Client: My target is a DUF4878 domain-containing protein from the FCB group: MKILVSASLLVLTGLPMAESPDEAFEALINAFYDGDAIVVESHLSSGSLEMIDMMLVMVRMGPDQAAAELSEGLQIPLTGQELMNWTATDFIDAMINSPGIRDELPPREDIVVSGCDVQGGTGVVYLEVQDYSEAFPVSMVLEGDGWKLSQELIQSEL

The starting minibinder is: SEIRELAKEAKEELEDMKERMEDFLDEDKYSHYPESFRKKVRWFRSFFRRLFDNPIQKLEDYLAQ

Predicted complex (target, then binder):
């Protein structure tokens, strides 16, 4: 009887088991290295997504200028007409998959999540990157279905 | 005029957005990150600053008339 009640509660909630912010960041960084823009986007906080939307507004206000500069900076061919039609997913896809970004990434194995601190709905994930002497704090926020990368980055935790 | 007030409001909104973008893309917030990452932050900051400055300048020119 107790086992059936416990199983029923899990089914009734319909929610995945809560993960820690370090597990969520692991999923995020793996998706980034895999080039999976949809999974990366799903791990961004609402404030981070609002920032991307603001950036897209500015790109659409100057699309030919943006296309010329982004083509060079990302090392991909872009037109102003393409940029006028970009979604947040398209922006993220370009940011994570372009040669201008990927050619400078360290190997995935050089980045190790070494721990996290959680206080209520906010958290900090600590990264160790090979050849760097100090761990990097990364801010996370709990929203809806899990921990997300926060637009309120490192400064608020230091 | 009504159009002039709308231009002032649009300029203020763009300036507020620019400030938010510059705060987000401030390389000093990433002081512990690799130089290659911080170079990308500086590049994107400069890129978006240029995109903001064009419409802001056009609104300033209109409002100076």
């Amino acid at each position: 009887m107790k086992i059936l009640v416990s199983a029923s509660l899990l089914v009734l909630t319909g929610l995945p088991m809560a993960e820690s912010p370090d597990e969520a960041f692991e999923a995020l960084i793996n998706a980034f290295y895999d080039g999976d823009a949809i999974v990366v986007e799903s791990h961004l906080s609402s404030g981070s997504l609002e920032m991307i939307d603001m950036m897209l507004v500015m790109v659409r206000m100057g699309p030919d200028q943006a296309a010329a500069e982004l083509s060079e900076g990302l090392q991909i061919p872009l037109t102003g007409q393409e940029l006028m039609n970009w979604t947040a997913t398209d922006f993220i896809d370009a940011m994570i998959n372009s040669p201008g970004i990927r050619d400078e990434l360290p190997p995935r194995e050089d980045i190790v999540v070494s721990g996290c601190d959680v206080q209520g709905g906010t958290g900090v994930v600590y990264l160790e990157v090979q050849d760097y002497s100090e761990a990097f704090p990364v801010s996370m926020v709990l929203e809806g279905d899990g921990w997300k990368l926060s637009q309120e980055l490192i400064q608020s935790e230091l | 005029s009504e159009i002039r007030e709308l231009a002032k409001e649009a300029k203020e909104e763009l300036e507020d957005m620019k400030e938010r973008m510059e705060d987000f893309l401030d390389e000093d917030k990433y002081s512990h990150y690799p130089e290659s990452f911080r170079k990308k932050v500086r590049w994107f900051r400069s890129f978006f600053r240029r995109l903001f400055d064009n419409p802001i300048q056009k609104l300033e020119d209109y409002l100076a008339q």

Where does it sit?

Consultant: Its two helices lie against a helical, methionine-rich target surface that includes Met51, Met54, Met55, Met58 and Leu70, with acidic Glu69 and Glu104 nearby. Its connecting loop reaches target Tyr132, Phe136 and Leu153. All structures and outcomes here are computed, not measured, with binding changes reflecting how a structure prediction model rates each variant's interface.

Client: Take His32→Lys with Pro55→Gln. The loop histidine grazes target Glu134, Phe136 and Leu158; the proline, in the second helix, rests on target Met61.

Consultant: Predicted binding is improved, making this the current lead. Lys32 packs on target Pro137, while Gln55 keeps the Met61 contact and hydrogen-bonds to its backbone. Binder Asn54 also bonds to target Gln65. Glutamine offers a donor that proline lacks, which may help, though either edit could be responsible.

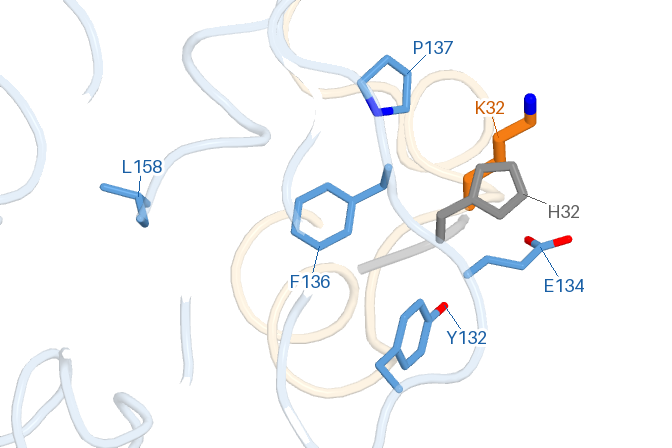
Binder His32→Lys near target Glu134, Phe136 and Pro137, with the old side chain gray, the new one orange and target residues blue. Throughout, dashed lines are the polar contacts of just the one model drawn; the text counts only contacts that most of the models share.

Client: What about Lys39→Arg and Phe47→Leu in the second helix? Lys39 has no steady partner, and Phe47 covers target Ala66, Glu69 and Leu70.

Consultant: That mutant scores below the current lead. Arg39 finds no partner either, Leu47 misses Ala66, and binder Trp43 loses target Glu69. Packing may be looser in this combination.

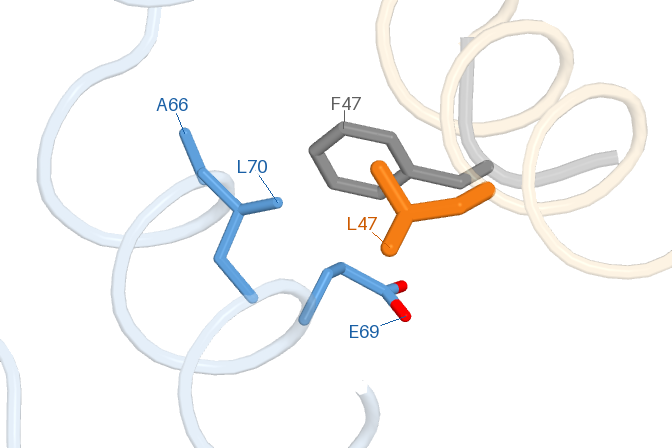
Binder Phe47→Leu with target Ala66, Glu69 and Leu70.

Client: And Tyr30→Arg, Phe37→Ala and Phe47→Tyr? Loop residue Tyr30 touches target Leu153, while Phe37 makes no lasting target contact.

Consultant: Predicted affinity falls sharply, and the binder cannot be placed reliably. Without contacts to inspect, I can only suggest that lost hydrophobic packing or a poorly accommodated hydroxyl is involved.

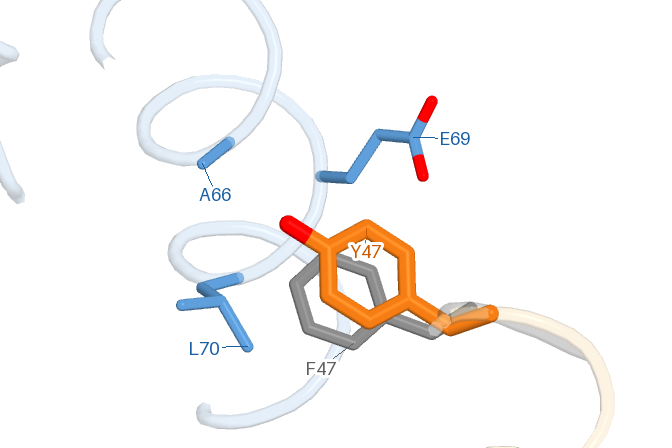
Binder Phe47→Tyr with target Ala66, Glu69 and Leu70.

Client: Suppose Lys32→Phe, at the target Pro137 contact, accompanies Phe47→Ile.

Consultant: The pair is predicted to diminish binding. Phe32 only brushes the target, and Ile47 retains Glu69 but loses Ala66 and Leu70. Isoleucine branches close to the backbone and may fit this patch poorly.

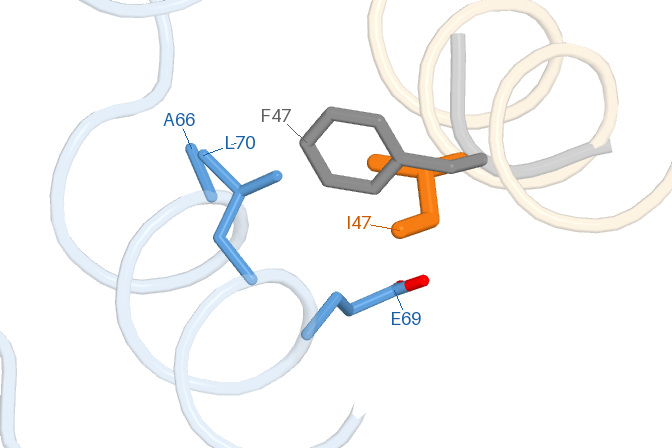
Binder Phe47→Ile beside target Ala66, Glu69 and Leu70.

Client: How about Tyr30→Met, replacing the ring on target Leu153, with Val41→Ala, in the second helix and clear of the target?

Consultant: Predicted binding is reduced. Neither new residue holds a target contact, and binder Lys40 loses target Ile101. The ring may steady the loop, although Val41 could matter within the binder itself.

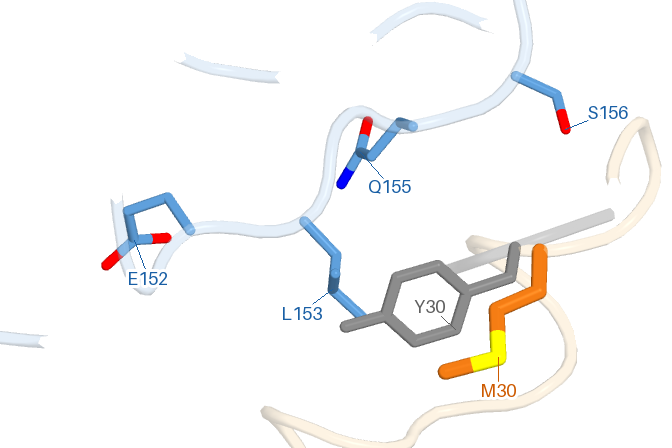
Binder Tyr30→Met near target Glu152, Leu153 and Gln155.

Client: Consider Trp43→Phe with Phe47→Leu. Trp43 lies on target Glu69, Leu70 and Gly73, a helical turn from Phe47.

Consultant: This scores above the current lead and replaces it. Phe43 keeps the tryptophan's partners, and Leu47 touches Glu69 and Leu70. Binder Phe48 gains target Met58 and Val59, and binder Leu51 gains target Gly62. The smaller pair may let the helix settle closer. Leu47 also appears in an earlier losing mutant, so its value seems to depend on context.

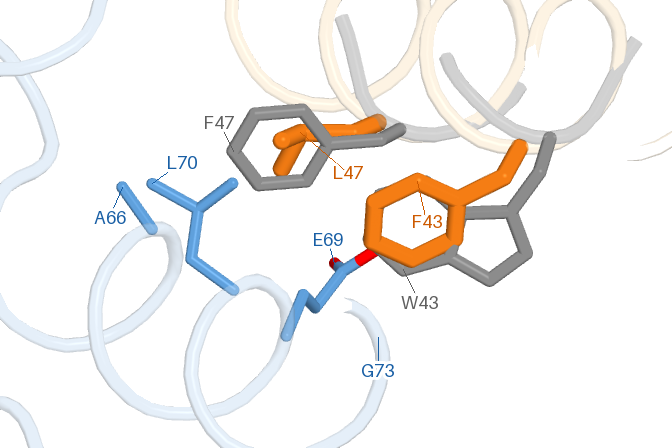
Binder Trp43→Phe and Phe47→Leu against target Ala66, Glu69, Leu70 and Gly73.

Client: What do Lys32→Glu and Pro34→Ala do in the loop? Lys32 now skims target Glu134, Ala135, Phe136 and Glu157; Pro34 packs on target Tyr132 and Phe136.

Consultant: They are predicted to be very harmful. Glu32 touches Phe136 but sits near the like-charged Glu134, and Ala34 hardly reaches Tyr132. Repulsion and the loss of proline's packing and rigidity are both plausible causes.

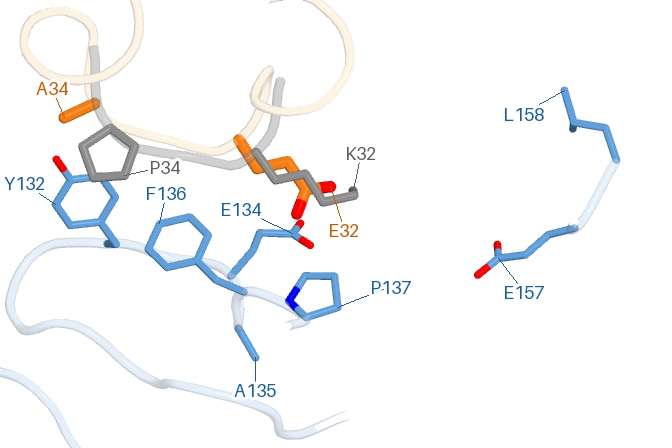
Binder Lys32→Glu and Pro34→Ala near target Tyr132, Glu134 and Phe136.

Client: Try Arg20→Asn, Phe24→Trp and Tyr33→Lys. In the first helix, Arg20 pairs with target Glu50, and Phe24 covers target Met51 and Met55. Loop residue Tyr33 touches target Phe136 and bonds to Pro137's backbone.

Consultant: The mutant scores far below the current lead. Asn20 loses the salt bridge, Trp24 adds target Leu153, and Lys33 keeps the backbone bond while trading Phe136 for a salt bridge to target Glu152. The binder shifts, losing first-helix packing on target Met54 and Met58, which probably outweighs the gains.

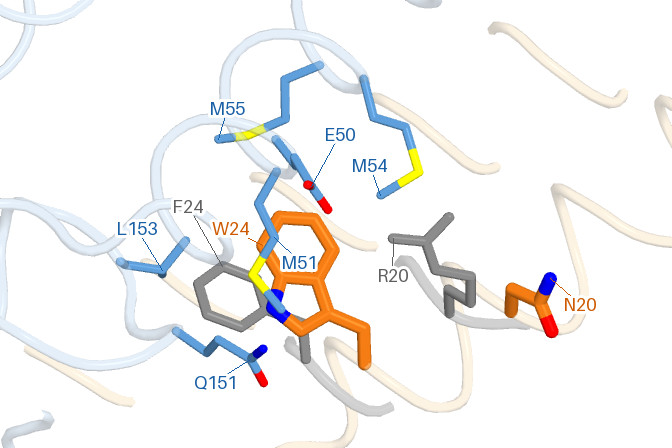
Binder Phe24→Trp and Arg20→Asn with target Glu50, Met51, Met55 and Leu153.

Client: And Met17→Phe, Tyr30→Met and Lys40→Arg? Met17, in the first helix, touches target Met54. Tyr30 now only grazes target Leu153 and Ile154, while Lys40, in the second helix, meets target Ile101 and Glu104.

Consultant: Predicted affinity drops steeply. Yet Phe17 keeps Met54, Met30 packs on Ile154, and Arg40 retains lysine's partners while bonding to target Gly100's backbone. These contacts don't explain the drop, though packing slips elsewhere, including binder Met21 on target Met54.

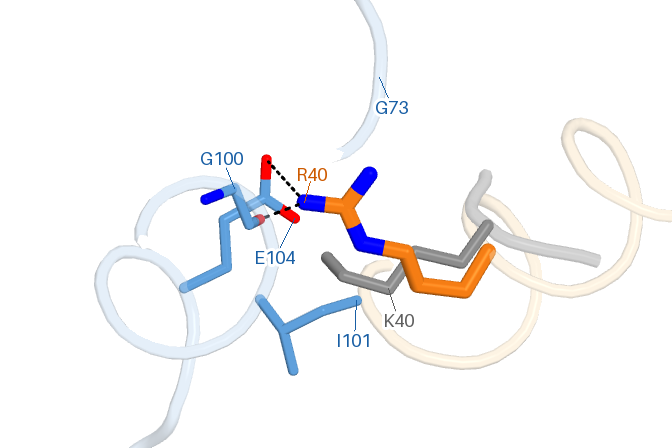
Binder Lys40→Arg with target Gly100, Ile101 and Glu104.

Client: What of Phe43→His and Phe48→Val? Both are in the second helix, Phe43 on target Glu69, Leu70 and Gly73, and Phe48 on target Met55, Met58 and Val59.

Consultant: Predicted binding is greatly reduced. His43 has no stable partner, Val48 keeps only Met55, and the binder moves. A more polar ring and a shorter side chain probably cover this largely hydrophobic surface poorly.

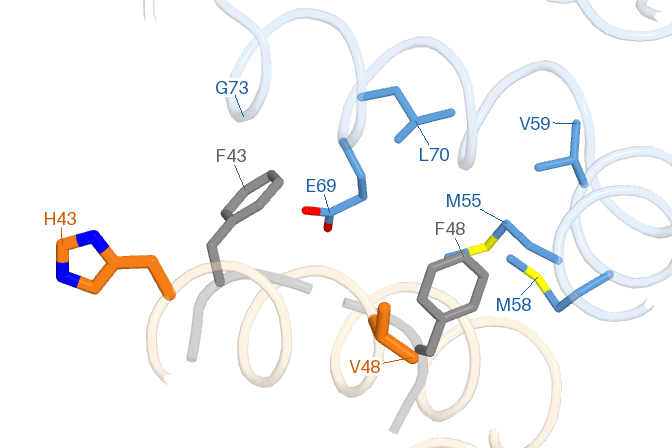
Binder Phe48→Val and Phe43→His with target Met55, Met58, Val59 and Leu70.

Client: Take Asp23→Tyr, Lys32→Tyr and Leu51→Asn. Asp23, in the first helix, has no steady target contact, and Lys32 has only glancing ones. Leu51, in the second helix, nestles among target Met58, Val59, Gly62, Gln65 and Ala66.

Consultant: These are predicted to diminish binding severely, and no dependable pose emerges. I suspect Asn51, since burying an amide without hydrogen-bond partners is costly, but it is not isolated.

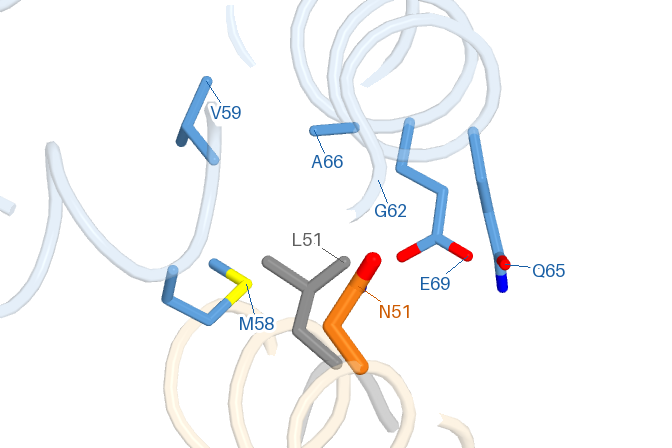
Binder Leu51→Asn among target Met58, Val59, Gly62 and Ala66.

Client: How do Tyr33→Ile and Phe44→Tyr fare? Tyr33 holds target Phe136 and Pro137, and Phe44, in the second helix, touches target Met95.

Consultant: They score well below the current lead. Ile33 keeps Phe136 but loses the Pro137 backbone bond. Tyr44 adds target Leu74 and Ile101, perhaps at the price of burying its hydroxyl among nonpolar groups. Binder Met21 and Phe24 also lose methionine contacts on the target.

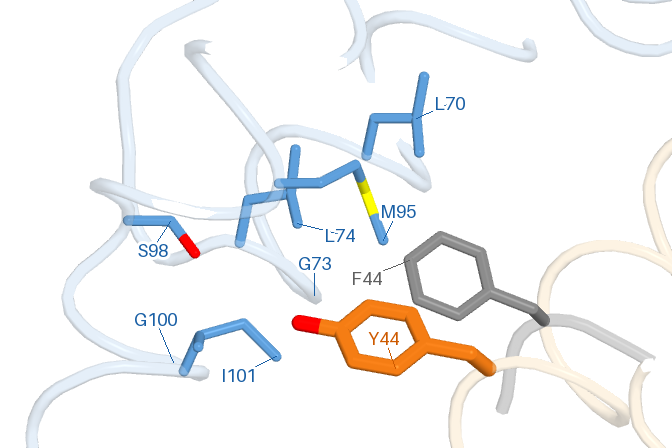
Binder Phe44→Tyr near target Leu74, Met95 and Ile101.

Client: What if Lys32→Tyr, at that glancing loop contact, comes with Phe52→Ala, replacing a second-helix ring on target Met58?

Consultant: Predicted binding is essentially unchanged, so the current lead stays. Tyr32 packs on target Glu134. Ala52 loses Met58, but binder Met21 picks it up, possibly compensating. Tyr32 being tolerated here points toward Asn51 or Tyr23 in the earlier triple mutant.

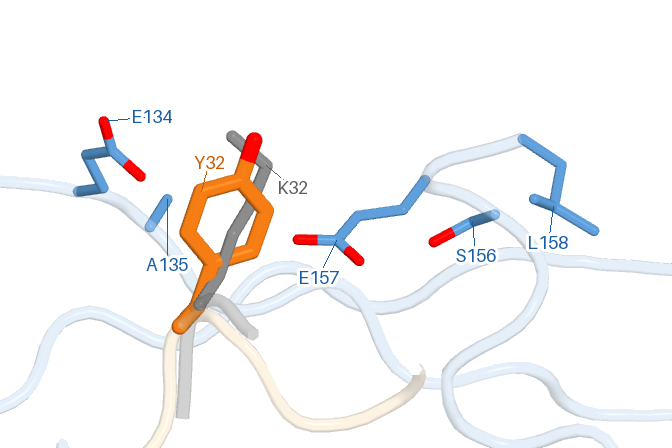
Binder Lys32→Tyr near target Glu134, Ala135 and Glu157.

Client: Consider Glu22→Met in the first helix, with Lys39→Arg and Ser46→Gly in the second. Lys39 just brushes target Glu104; the others have no steady target partners.

Consultant: Predicted affinity rises, and this becomes the current lead. Arg39 forms a salt bridge with Glu104, while Met22 and Gly46 stay out of contact. The backbones of binder Lys32 and Tyr33 also bond to target Tyr132. Arginine's reach may help, but it makes no such bridge in the earlier mutant, and the other edits may contribute indirectly.

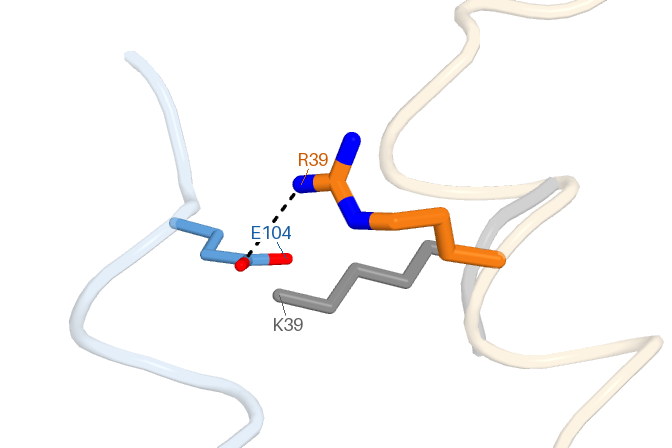
Binder Lys39→Arg beside target Glu104.

Client: And Met21→Tyr with Pro34→Phe? Met21 now spans target Met51, Met54 and Met55; Pro34 rests on target Tyr132 and Phe136.

Consultant: The pair is predicted to be strongly harmful. Both rings keep those partners, and Tyr21 bonds to Met51's backbone. However, binder Arg20 loses target Glu50 and Met54, and binder Leu14 loses target Met61. The added bulk may displace the first helix, or the loop may need proline's stiffness.

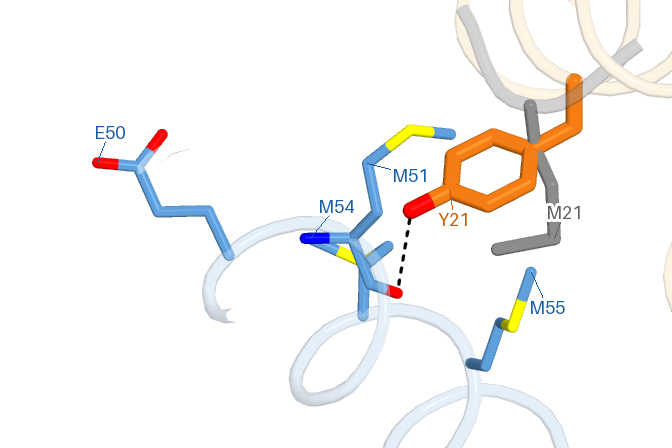
Binder Met21→Tyr against target Met51, Met54 and Met55.

Client: What about Phe24→Leu, Pro34→Ser and Phe48→His? Phe24 touches target Met51, Met55 and Gln151, Pro34 the aromatic pair, and Phe48 target Met55, Met58 and Val59.

Consultant: This scores far below the current lead, with no trustworthy placement. Each edit shrinks a nonpolar contact or makes it more polar, so any could contribute.

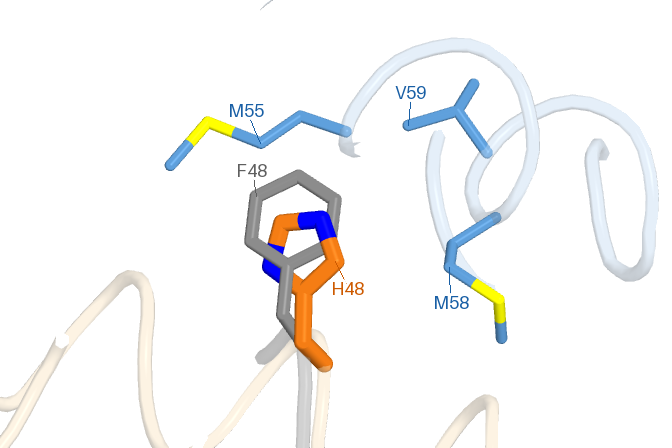
Binder Phe48→His with target Met55, Met58 and Val59.

Client: Take Lys32→Val, Leu51→Trp and Gln55→Leu. Lys32 now bonds to target Tyr132 and Leu158, Leu51 sits between target Met58 and Ala66, and Gln55 bonds to target Met61's backbone.

Consultant: Predicted binding is much reduced, and the model cannot settle on a pose. Tryptophan may overfill leucine's niche, while valine and leucine lack hydrogen-bonding side chains.

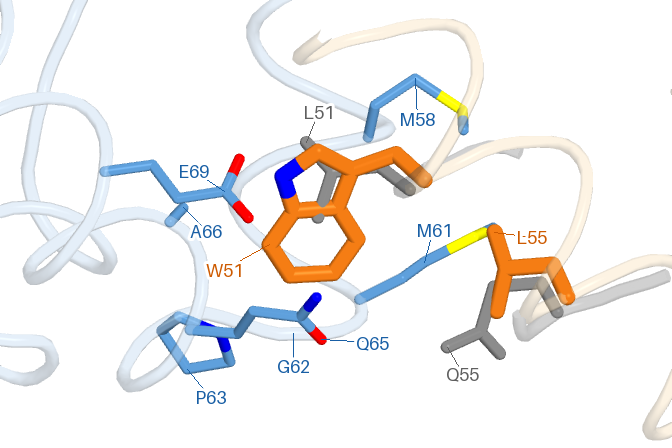
Binder Leu51→Trp and Gln55→Leu near target Met58, Met61, Gly62 and Ala66.

Client: Which design comes out best overall?

Consultant: The current lead, carrying Glu22→Met, His32→Lys, Lys39→Arg, Trp43→Phe, Ser46→Gly, Phe47→Leu and Pro55→Gln. It scores far above the start, with a confidently predicted interface: SEIRELAKEAKEELEDMKERMMDFLDEDKYSKYPESFRRKVRFFRGLFRRLFDNQIQKLEDYLAQ

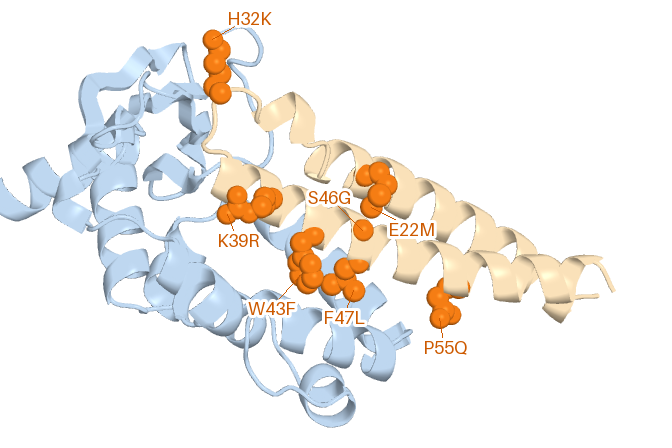
The whole final complex, with the target pale blue, the binder pale orange and side chains that differ from the start as orange spheres.

Client: So what does this target want from a binder?

Consultant: The predictions favor a closely fitted hydrophobic face. Binder Leu14, Met17, Met21, Phe24, Phe48 and Leu51 cover the target's methionine-rich helix, Phe43 and Leu47 lie on target Glu69 and Leu70, and Phe44 meets target Met95. In the loop, they favor keeping Tyr33 and Pro34 against target Phe136.

Around the edges, they favor binder Arg20, Arg39 and Arg50 opposite target Glu50, Glu104 and Glu69, respectively, and a donor such as Gln55 near target Met61's backbone.

Since every mutant combines edits, the cautions are inferences. Avoid polar side chains at binder positions 43, 44, 48 and 51, extra bulk at 21, 24 and 51, an acid at 32, and replacing Pro34.